# Interface chemistry of a minibinder against a beta-hydroxyacyl-ACP dehydratase

The target is a beta-hydroxyacyl-ACP dehydratase from Planctomycetota: MPAEHIIDFDAIDLSEVIATRDDLAVFLKQRGRFAMLDGILYENVEEQVIVGFKEIRSDDWWTEDHIPGRPLFPGALMCETAAQLGTYDYMKHRGQVEDGSFVGFGGLDRVRFRGIVEPECRMIFAVRLTRARRSMFVYKTQGFVDRRLVFEAEVIGVVV

The starting design is a 65-residue minibinder: GRRFFFSFDANAAASDLFEALKPYADIEVLSIDDDGDVEARIRFHKPIPSLAEVFDEAMRKYFNQ

Predicted structure:
Amino acid sequence: MPAEHIIDFDAIDLSEVIATRDDLAVFLKQRGRFAMLDGILYENVEEQVIVGFKEIRSDDWWTEDHIPGRPLFPGALMCETAAQLGTYDYMKHRGQVEDGSFVGFGGLDRVRFRGIVEPECRMIFAVRLTRARRSMFVYKTQGFVDRRLVFEAEVIGVVV
Amino acid sequence: GRRFFFSFDANAAASDLFEALKPYADIEVLSIDDDGDVEARIRFHKPIPSLAEVFDEAMRKYFNQ
Repeated sequence: MPAEHIIDFDAIDLSEVIATRDDLAVFLKQRGRFAMLDGILYENVEEQVIVGFKEIRSDDWWTEDHIPGRPLFPGALMCETAAQLGTYDYMKHRGQVEDGSFVGFGGLDRVRFRGIVEPECRMIFAVRLTRARRSMFVYKTQGFVDRRLVFEAEVIGVVV
Repeated sequence: GRRFFFSFDANAAASDLFEALKPYADIEVLSIDDDGDVEARIRFHKPIPSLAEVFDEAMRKYFNQ
């Protein structure tokens, strides 16, 4: 059965970057090549949804450590990008994280890879908060290329 | 040697990814549907700050053997 999409591409405006890499770095600790997101395109705090993107480029660091001559964006990096997007939304809008606490990647549920992702493209990530507790949260996450669902997972974050 | 890559022939790609994560996580394959899409659950033994760092490290070890 087809997965229900977090977003309706015909109903939302994704034409402008509303938060940049520098804005993301206020809330996310990953730096350099490990800062995966290129920006945020849409937020709806009441519906608990946020949409970001990554430009998938043939000259990025992950292409040189992969299969020579056929750079495919790794599934593990799709998971990480989705997790960073969820963590950004959580840190900015949802939770109260005490000074000295840290948000870690706890796990993944229902990880599915539904299509290949090749340079050059923009991969759209959409996430929705589905569960929050004192020390953990869960986001439903989906990744799209050309509006086609290519990745989905539930991302589990842990406040330590 | 064995290639470490992420294709979307779900059985092959999932297996290579899961092998790379095995030292860091408990991995459970929940289902494989008629299209060959793998559904999995991954629980890190302890929370990690970045899966990208773990992936980068695993790839370096794999290609350096």

The site includes a target strand running from Phe102 to Phe113 and a neighbouring surface of helices and loops. The binder's second strand pairs with the former, and its second helix lies on the latter. All structures and binding effects described here are computed, not measured. Each round mutates the current lead, initially the starting design, and is judged against it.

## 1. Position 51

The first round puts arginine in place of Leu51, a second-helix residue lying against the target's Ala76, Glu80 and Phe105. Predicted binding is far weaker, and the variant cannot be placed reliably on the target. Despite the nearby glutamate, this largely nonpolar recess probably cannot accommodate a long, charged side chain.

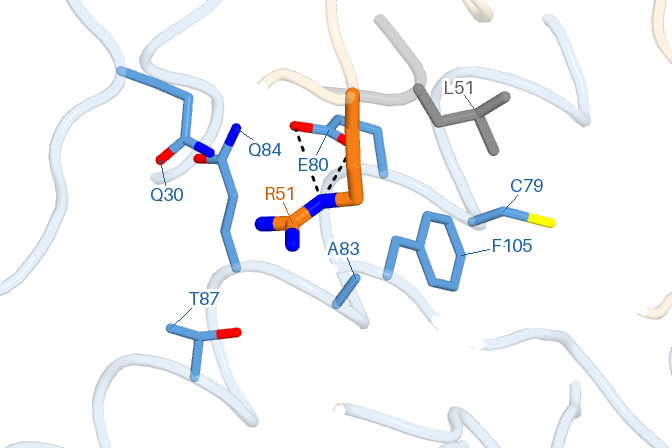
Arginine (orange) in place of Leu51 (gray), with target residues including Cys79, Glu80 and Phe105 in blue. Here and below, any dashes link polar atoms that lie close in one sampled model; a bond that most other predictions lack is treated as absent in the text.

## 2. Position 41

Lysine is tried in place of Arg41, which forms a salt bridge from the second strand to target Asp109. The ranking hardly moves, and arginine stays. Lysine only grazes target Leu108 and Asp109, suggesting that the bridge contributes little.

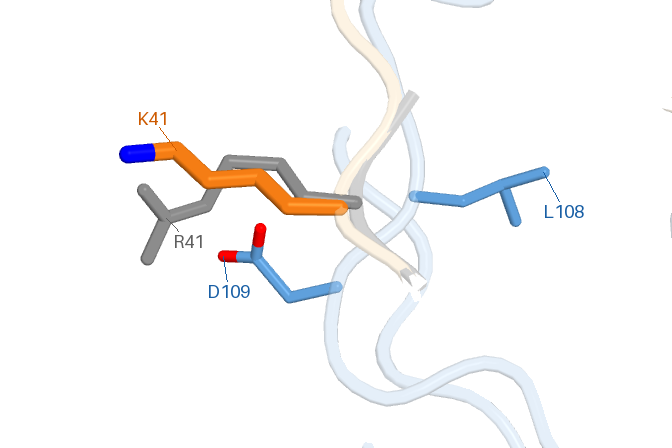
Lysine in place of Arg41, beside target Leu108 and Asp109.

## 3. Position 6

This mutation sets lysine in place of Phe6, a loop residue resting on target His66 and Pro74. Predicted binding is about the same, so the lead stands. Lysine finds no lasting partner, which implies that the ring's contacts are dispensable.

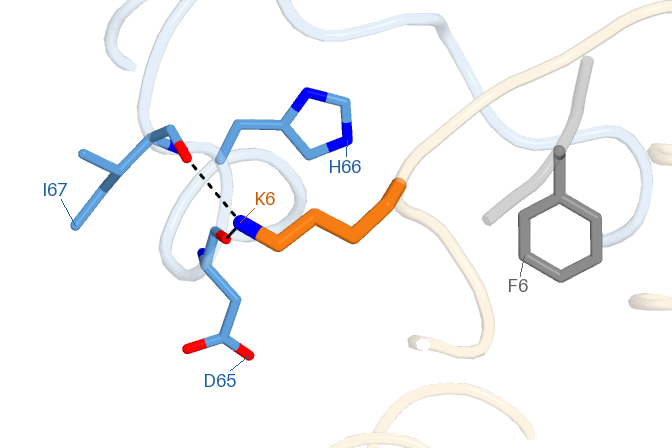
Lysine in place of Phe6, with the old binder overlaid on the new pose, near target Asp65, His66 and Ile67.

## 4. Position 63

Late in the second helix, lysine goes in place of Phe63, whose ring meets target Asp65. The variant ranks higher and becomes the current lead. Lysine keeps the contact and adds a salt bridge, plausibly suiting this acidic patch better than an uncharged ring does.

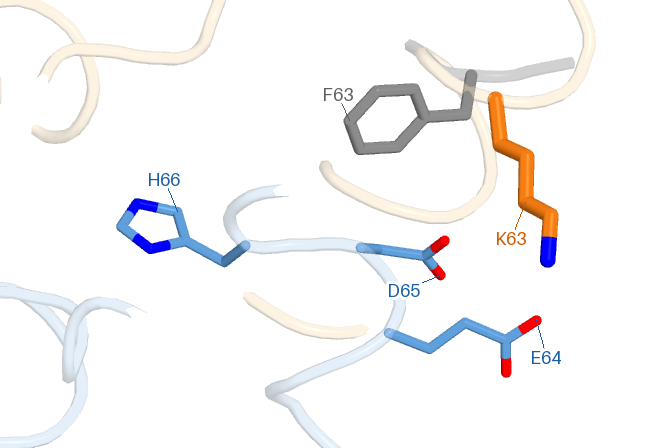
Lysine in place of Phe63, with target Glu64, Asp65 and His66.

## 5. Position 53

Aspartate in place of Glu53 shortens a helical side chain that touches target Phe34. The modelled interface deteriorates, and the mutation is dropped. Aspartate still reaches Phe34, while binder Leu51 shifts from target Ala76 to Cys79. As a poorer helix former, aspartate may disturb how the helix sits.

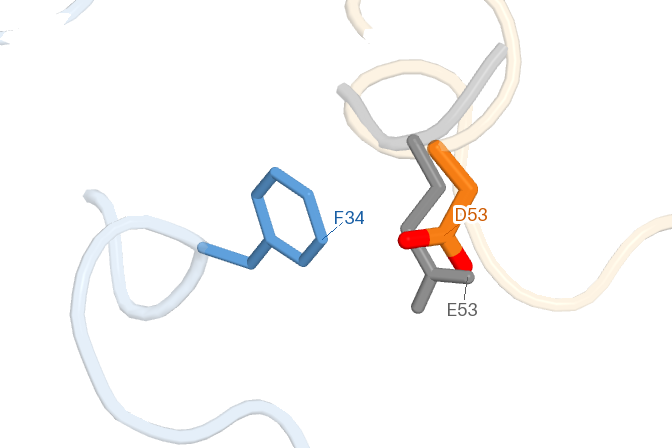
Aspartate in place of Glu53, next to target Phe34.

## 6. Positions 39 and 52

This round combines tryptophan in place of Glu39 with isoleucine in place of Ala52. The glutamate forms salt bridges with target Arg110 and Arg112, and the alanine sits against target Phe34 and Glu80. The pair ranks far lower and is discarded. No dependable bound arrangement emerges. Lost charge pairing or crowding beneath the helix could be responsible, but the effects cannot be separated.

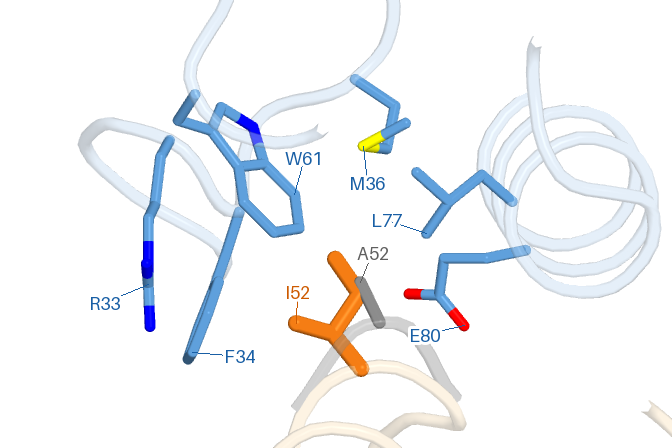
Isoleucine in place of Ala52, among target residues including Phe34, Leu77 and Glu80.

## 7. Position 10

In the first helix, proline is introduced in place of Ala10, which contacts target Phe113 and Gly115. The calculation has no clear preference, and alanine remains. Proline makes no persistent contact, while binder Phe6 gains one with target Gly75. Proline is often tolerated near the start of a helix, which may apply here.

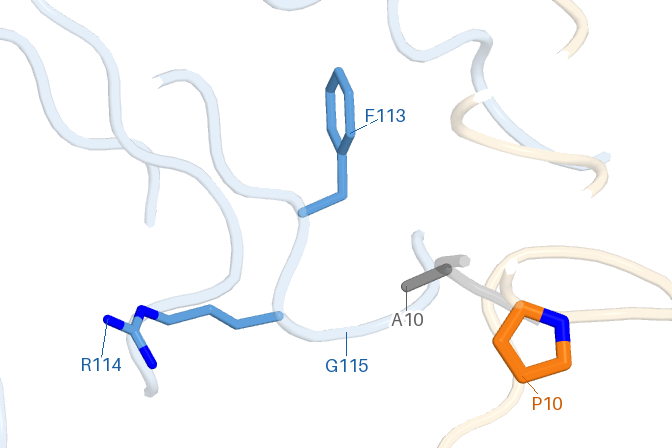
Proline in place of Ala10, near target Phe113, Arg114 and Gly115.

## 8. Positions 51 and 56

Valine in place of Leu51 accompanies glutamate in place of Asp56. The leucine touches target Ala76, Glu80 and Phe105; the aspartate pairs with target Arg33 and lies against Phe34 and Trp61. This variant is predicted to bind more tightly, and both mutations are carried forward.

Valine keeps the Ala76 and Phe105 contacts and the backbone hydrogen bond to Glu80, but no longer presses against that residue. Glutamate retains the aspartate's partners. Elsewhere, binder Leu30 and Ser31 gain contacts with target Arg110 and Arg112, respectively. A compact side chain and a longer acid may seat the helix better, though this round credits neither alone.

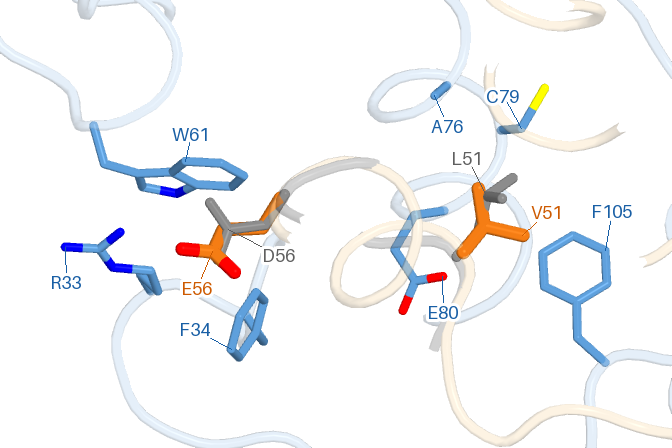
Valine in place of Leu51 and glutamate in place of Asp56, with target residues including Arg33, Trp61, Ala76 and Phe105.

## 9. Position 40

Leucine is tested in place of Ala40, whose backbone hydrogen-bonds to that of target Arg110 and Val111. Predicted binding is essentially unchanged, and the lead is retained. The same bonds persist, so this position seems to act through its main chain.

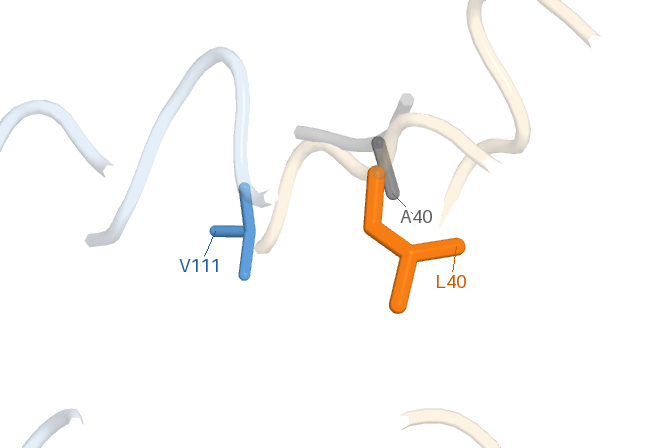
Leucine in place of Ala40, opposite target Val111.

## 10. Position 44

Tryptophan in place of Phe44 enlarges a ring covering target Phe105, Gly106 and Gly107, at a residue whose backbone pairs with Gly106. The mutation is disfavored by the calculation and set aside. Tryptophan reaches target Leu108 and hydrogen-bonds to the Phe105 backbone, but the Gly106 pairing disappears, and binder Pro47 leaves target Gly104 and Val160. The bulkier ring probably displaces this end of the strand.

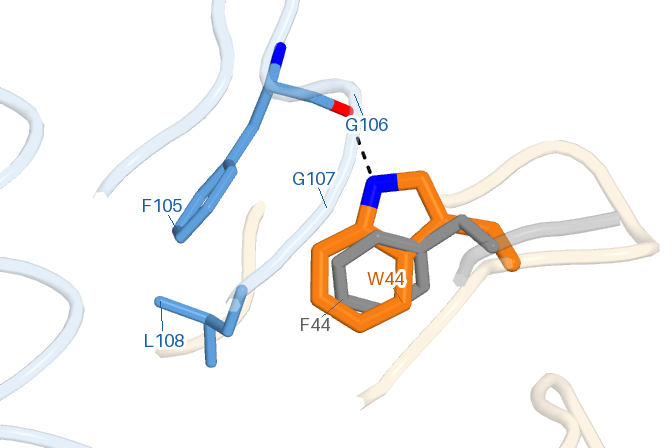
Tryptophan in place of Phe44, over target Phe105 to Leu108.

## 11. Position 42

Next comes methionine in place of Ile42, which meets target Leu108 through both packing and backbone pairing. Predicted binding is weaker, so isoleucine stays. Both interactions survive, but binder Ala10 loses target Phe113 and binder Ala52 loses its hydrogen bond to target Glu80. Beta-branched isoleucine may brace the strand better than flexible methionine.

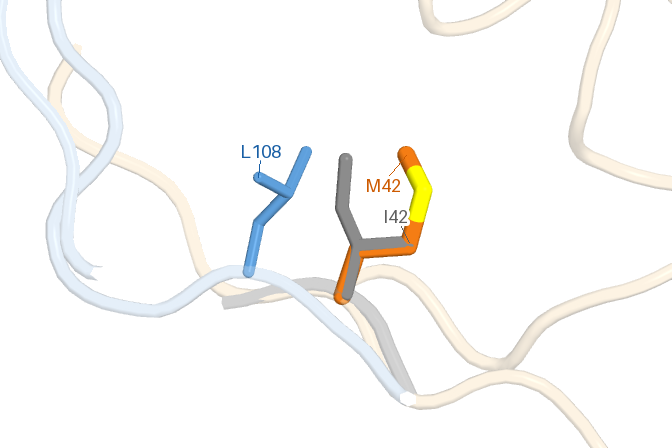
Methionine in place of Ile42, against target Leu108.

## 12. Positions 8 and 13

Glycine in place of Phe8 is paired with glutamate in place of Ala13. The ring only brushes target Leu72 and Ile116, while the alanine touches target Phe113. The variant ranks about level and is not adopted. Glycine remains marginally near Ile116 and glutamate keeps the Phe113 contact, suggesting latitude at these positions.

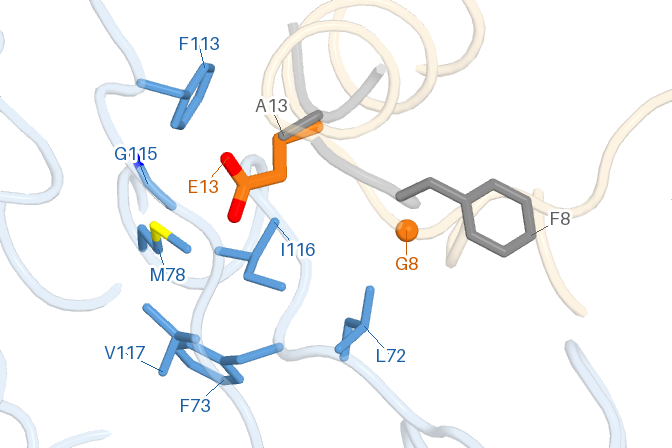
Glycine in place of Phe8 and glutamate in place of Ala13, with target residues including Leu72, Phe113 and Ile116.

## 13. Position 14

Phenylalanine goes in place of Ala14, another first-helix neighbour of target Phe113. The modelled interface holds steady, leaving the lead unchanged. The ring also reaches target Val111 and Arg112, but binder Ser31 loses its hydrogen bond to Arg112, perhaps offsetting the gain.

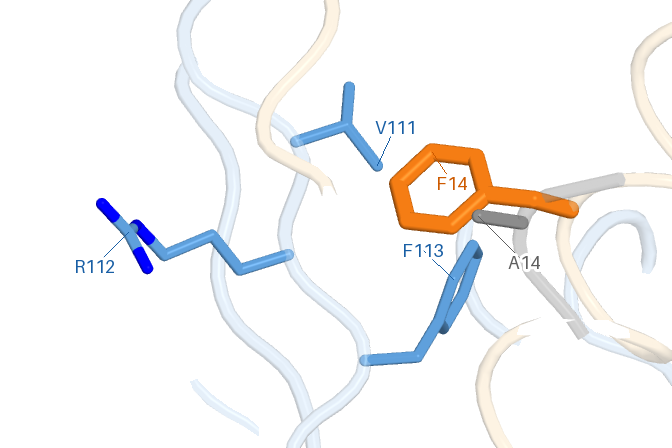
Phenylalanine in place of Ala14, beside target Val111, Arg112 and Phe113.

## 14. Position 30

On the first strand, aspartate is put in place of Leu30, which leans on target Arg110. The variant is predicted to bind more weakly and is rejected. Aspartate makes no stable contact, and binder Ser31, Arg41 and Ala52 lose polar interactions with the target. Leucine probably uses the arginine's hydrocarbon stem; a nearby opposite charge does not guarantee a salt bridge.

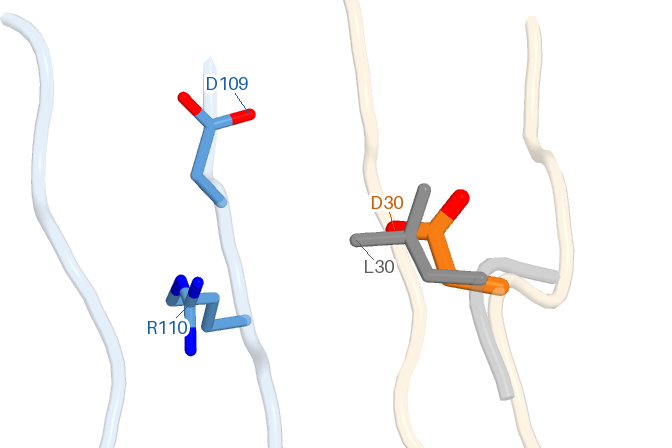
Aspartate in place of Leu30, near target Asp109 and Arg110.

## 15. Position 3

Serine in place of Arg3 alters a loop residue with no consistent target partner. The ranking is similar, and arginine is kept. Serine is equally unengaged, as expected for a position outside the interface.

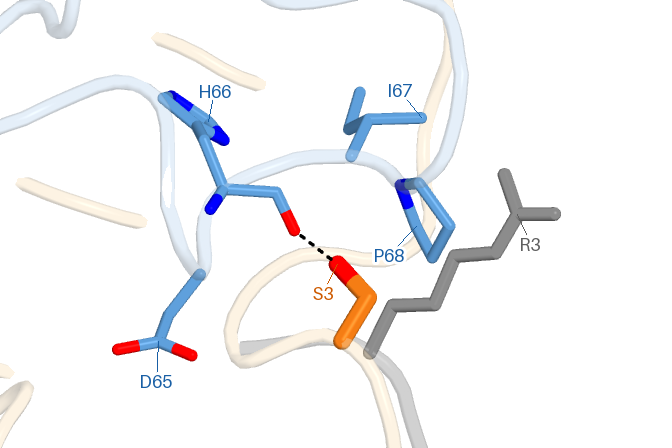
Serine in place of Arg3, with target Asp65 to Pro68.

## 16. Position 9

Glutamate in place of Asp9 lengthens a loop residue that skims target Ile116. Predicted binding stays much the same, and the lead stands. Glutamate settles against Ile116 and forms a salt bridge with target Arg70, but solvent exposure may make that pairing worth little.

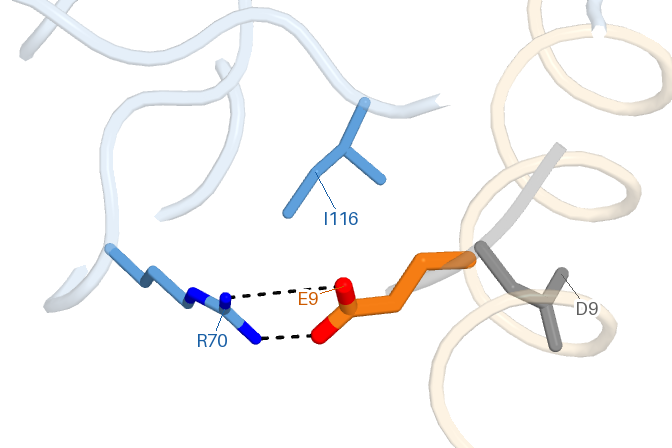
Glutamate in place of Asp9, with target Arg70 and Ile116.

## 17. Position 43

Glutamate in place of Arg43 reverses a charge on the second strand. Although initially paired with target Asp109, the arginine only grazes target Gly106 in the current lead. The modelled interface improves, and the mutation is adopted.

Glutamate itself scarcely meets Gly106. However, binder Phe44 gains contact with target Leu108 and binder Ile48 with target Phe105, while binder Pro47 and Lys63 lose some packing. The benefit may be indirect; the residue's own contacts do not explain it.

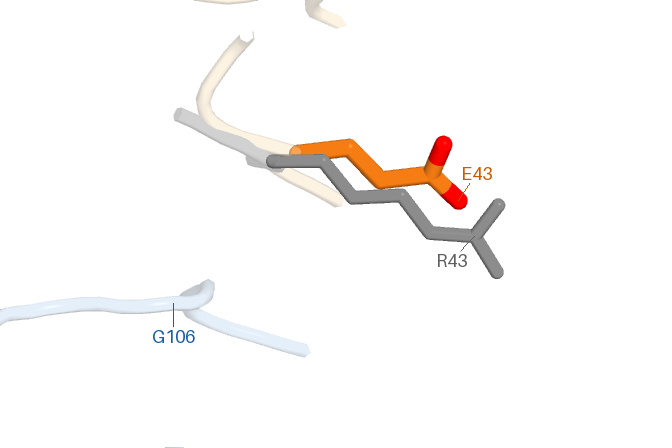
Glutamate in place of Arg43, near target Gly106.

## 18. Position 39

Proline is tried in place of Glu39, which lies against target Arg110 and forms a salt bridge with Arg112. Predicted binding is far weaker, and glutamate is retained. Proline touches both arginines without the bridge, and binder Ala10 and Leu30 lose contacts, although binder Asp37 newly pairs with target Arg114. Lost charge and a distorted strand are both plausible causes.

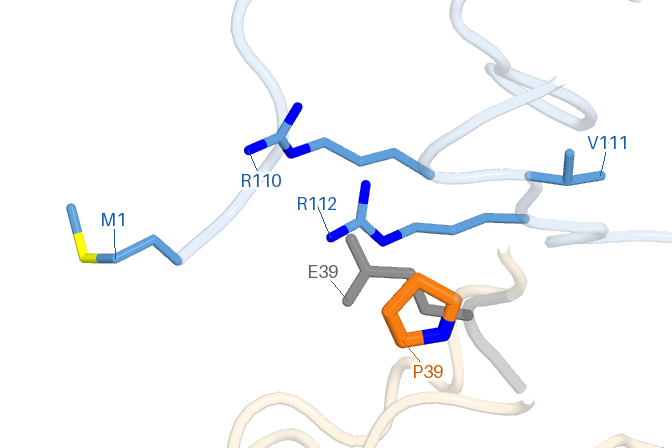
Proline in place of Glu39, with target residues including Arg110, Val111 and Arg112.

## 19. Position 56

Aspartate in place of Glu56 restores the starting residue where glutamate contacts target Arg33, Phe34 and Trp61. The variant ranks lower, so glutamate stays. Aspartate keeps the aromatic contacts but loses the Arg33 salt bridge. Since it makes that bridge in the starting design, the longer acid's reach appears useful at least when the binder carries Val51.

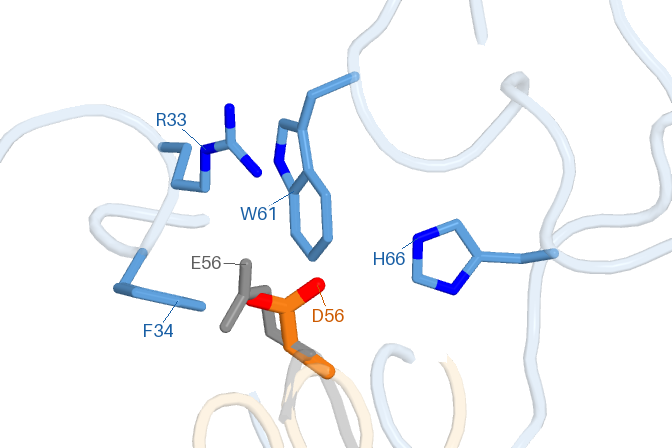
Aspartate in place of Glu56, with target Arg33, Phe34, Trp61 and His66.

## The resulting design and what the predictions favor

The best design carries Glu43, Val51, Glu56 and Lys63 and ranks far higher than the start: GRRFFFSFDANAAASDLFEALKPYADIEVLSIDDDGDVEARIEFHKPIPSVAEVFEEAMRKYKNQ

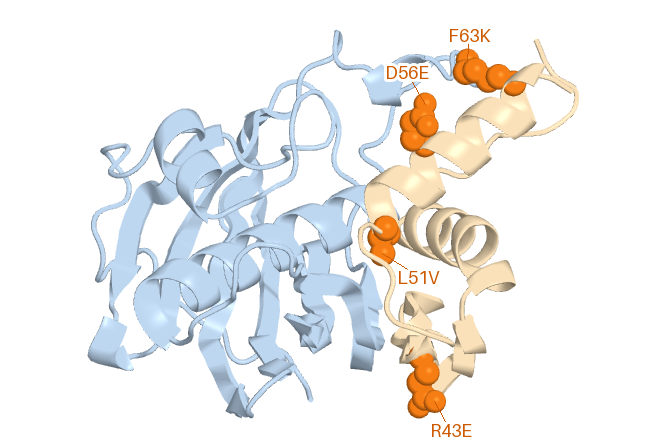
The final complex, with the target pale blue, the binder pale orange and side chains differing from the start as orange spheres.

The predictions favor a binder that pairs its backbone with the target strand through positions 40, 42, 44 and 48. They prefer branched Ile42 to methionine, and Phe44 to tryptophan over the target's glycines. Facing the target's arginines, they favor acidic Glu39 and nonpolar Leu30, while disfavoring proline at 39 and aspartate at 30. Glutamate is preferred to arginine at 43, apparently indirectly.

On the binder's second helix, the favored combination is a compact hydrophobic residue at 51, glutamate over aspartate at 53 and 56, and lysine at 63 near target Glu64 and Asp65. Arginine at 51 is strongly disfavored, and bulk at 52 is suspect, though never tested alone. The mutations tried in the binder's opening loop and first helix leave predicted binding largely unchanged, even when they add contacts.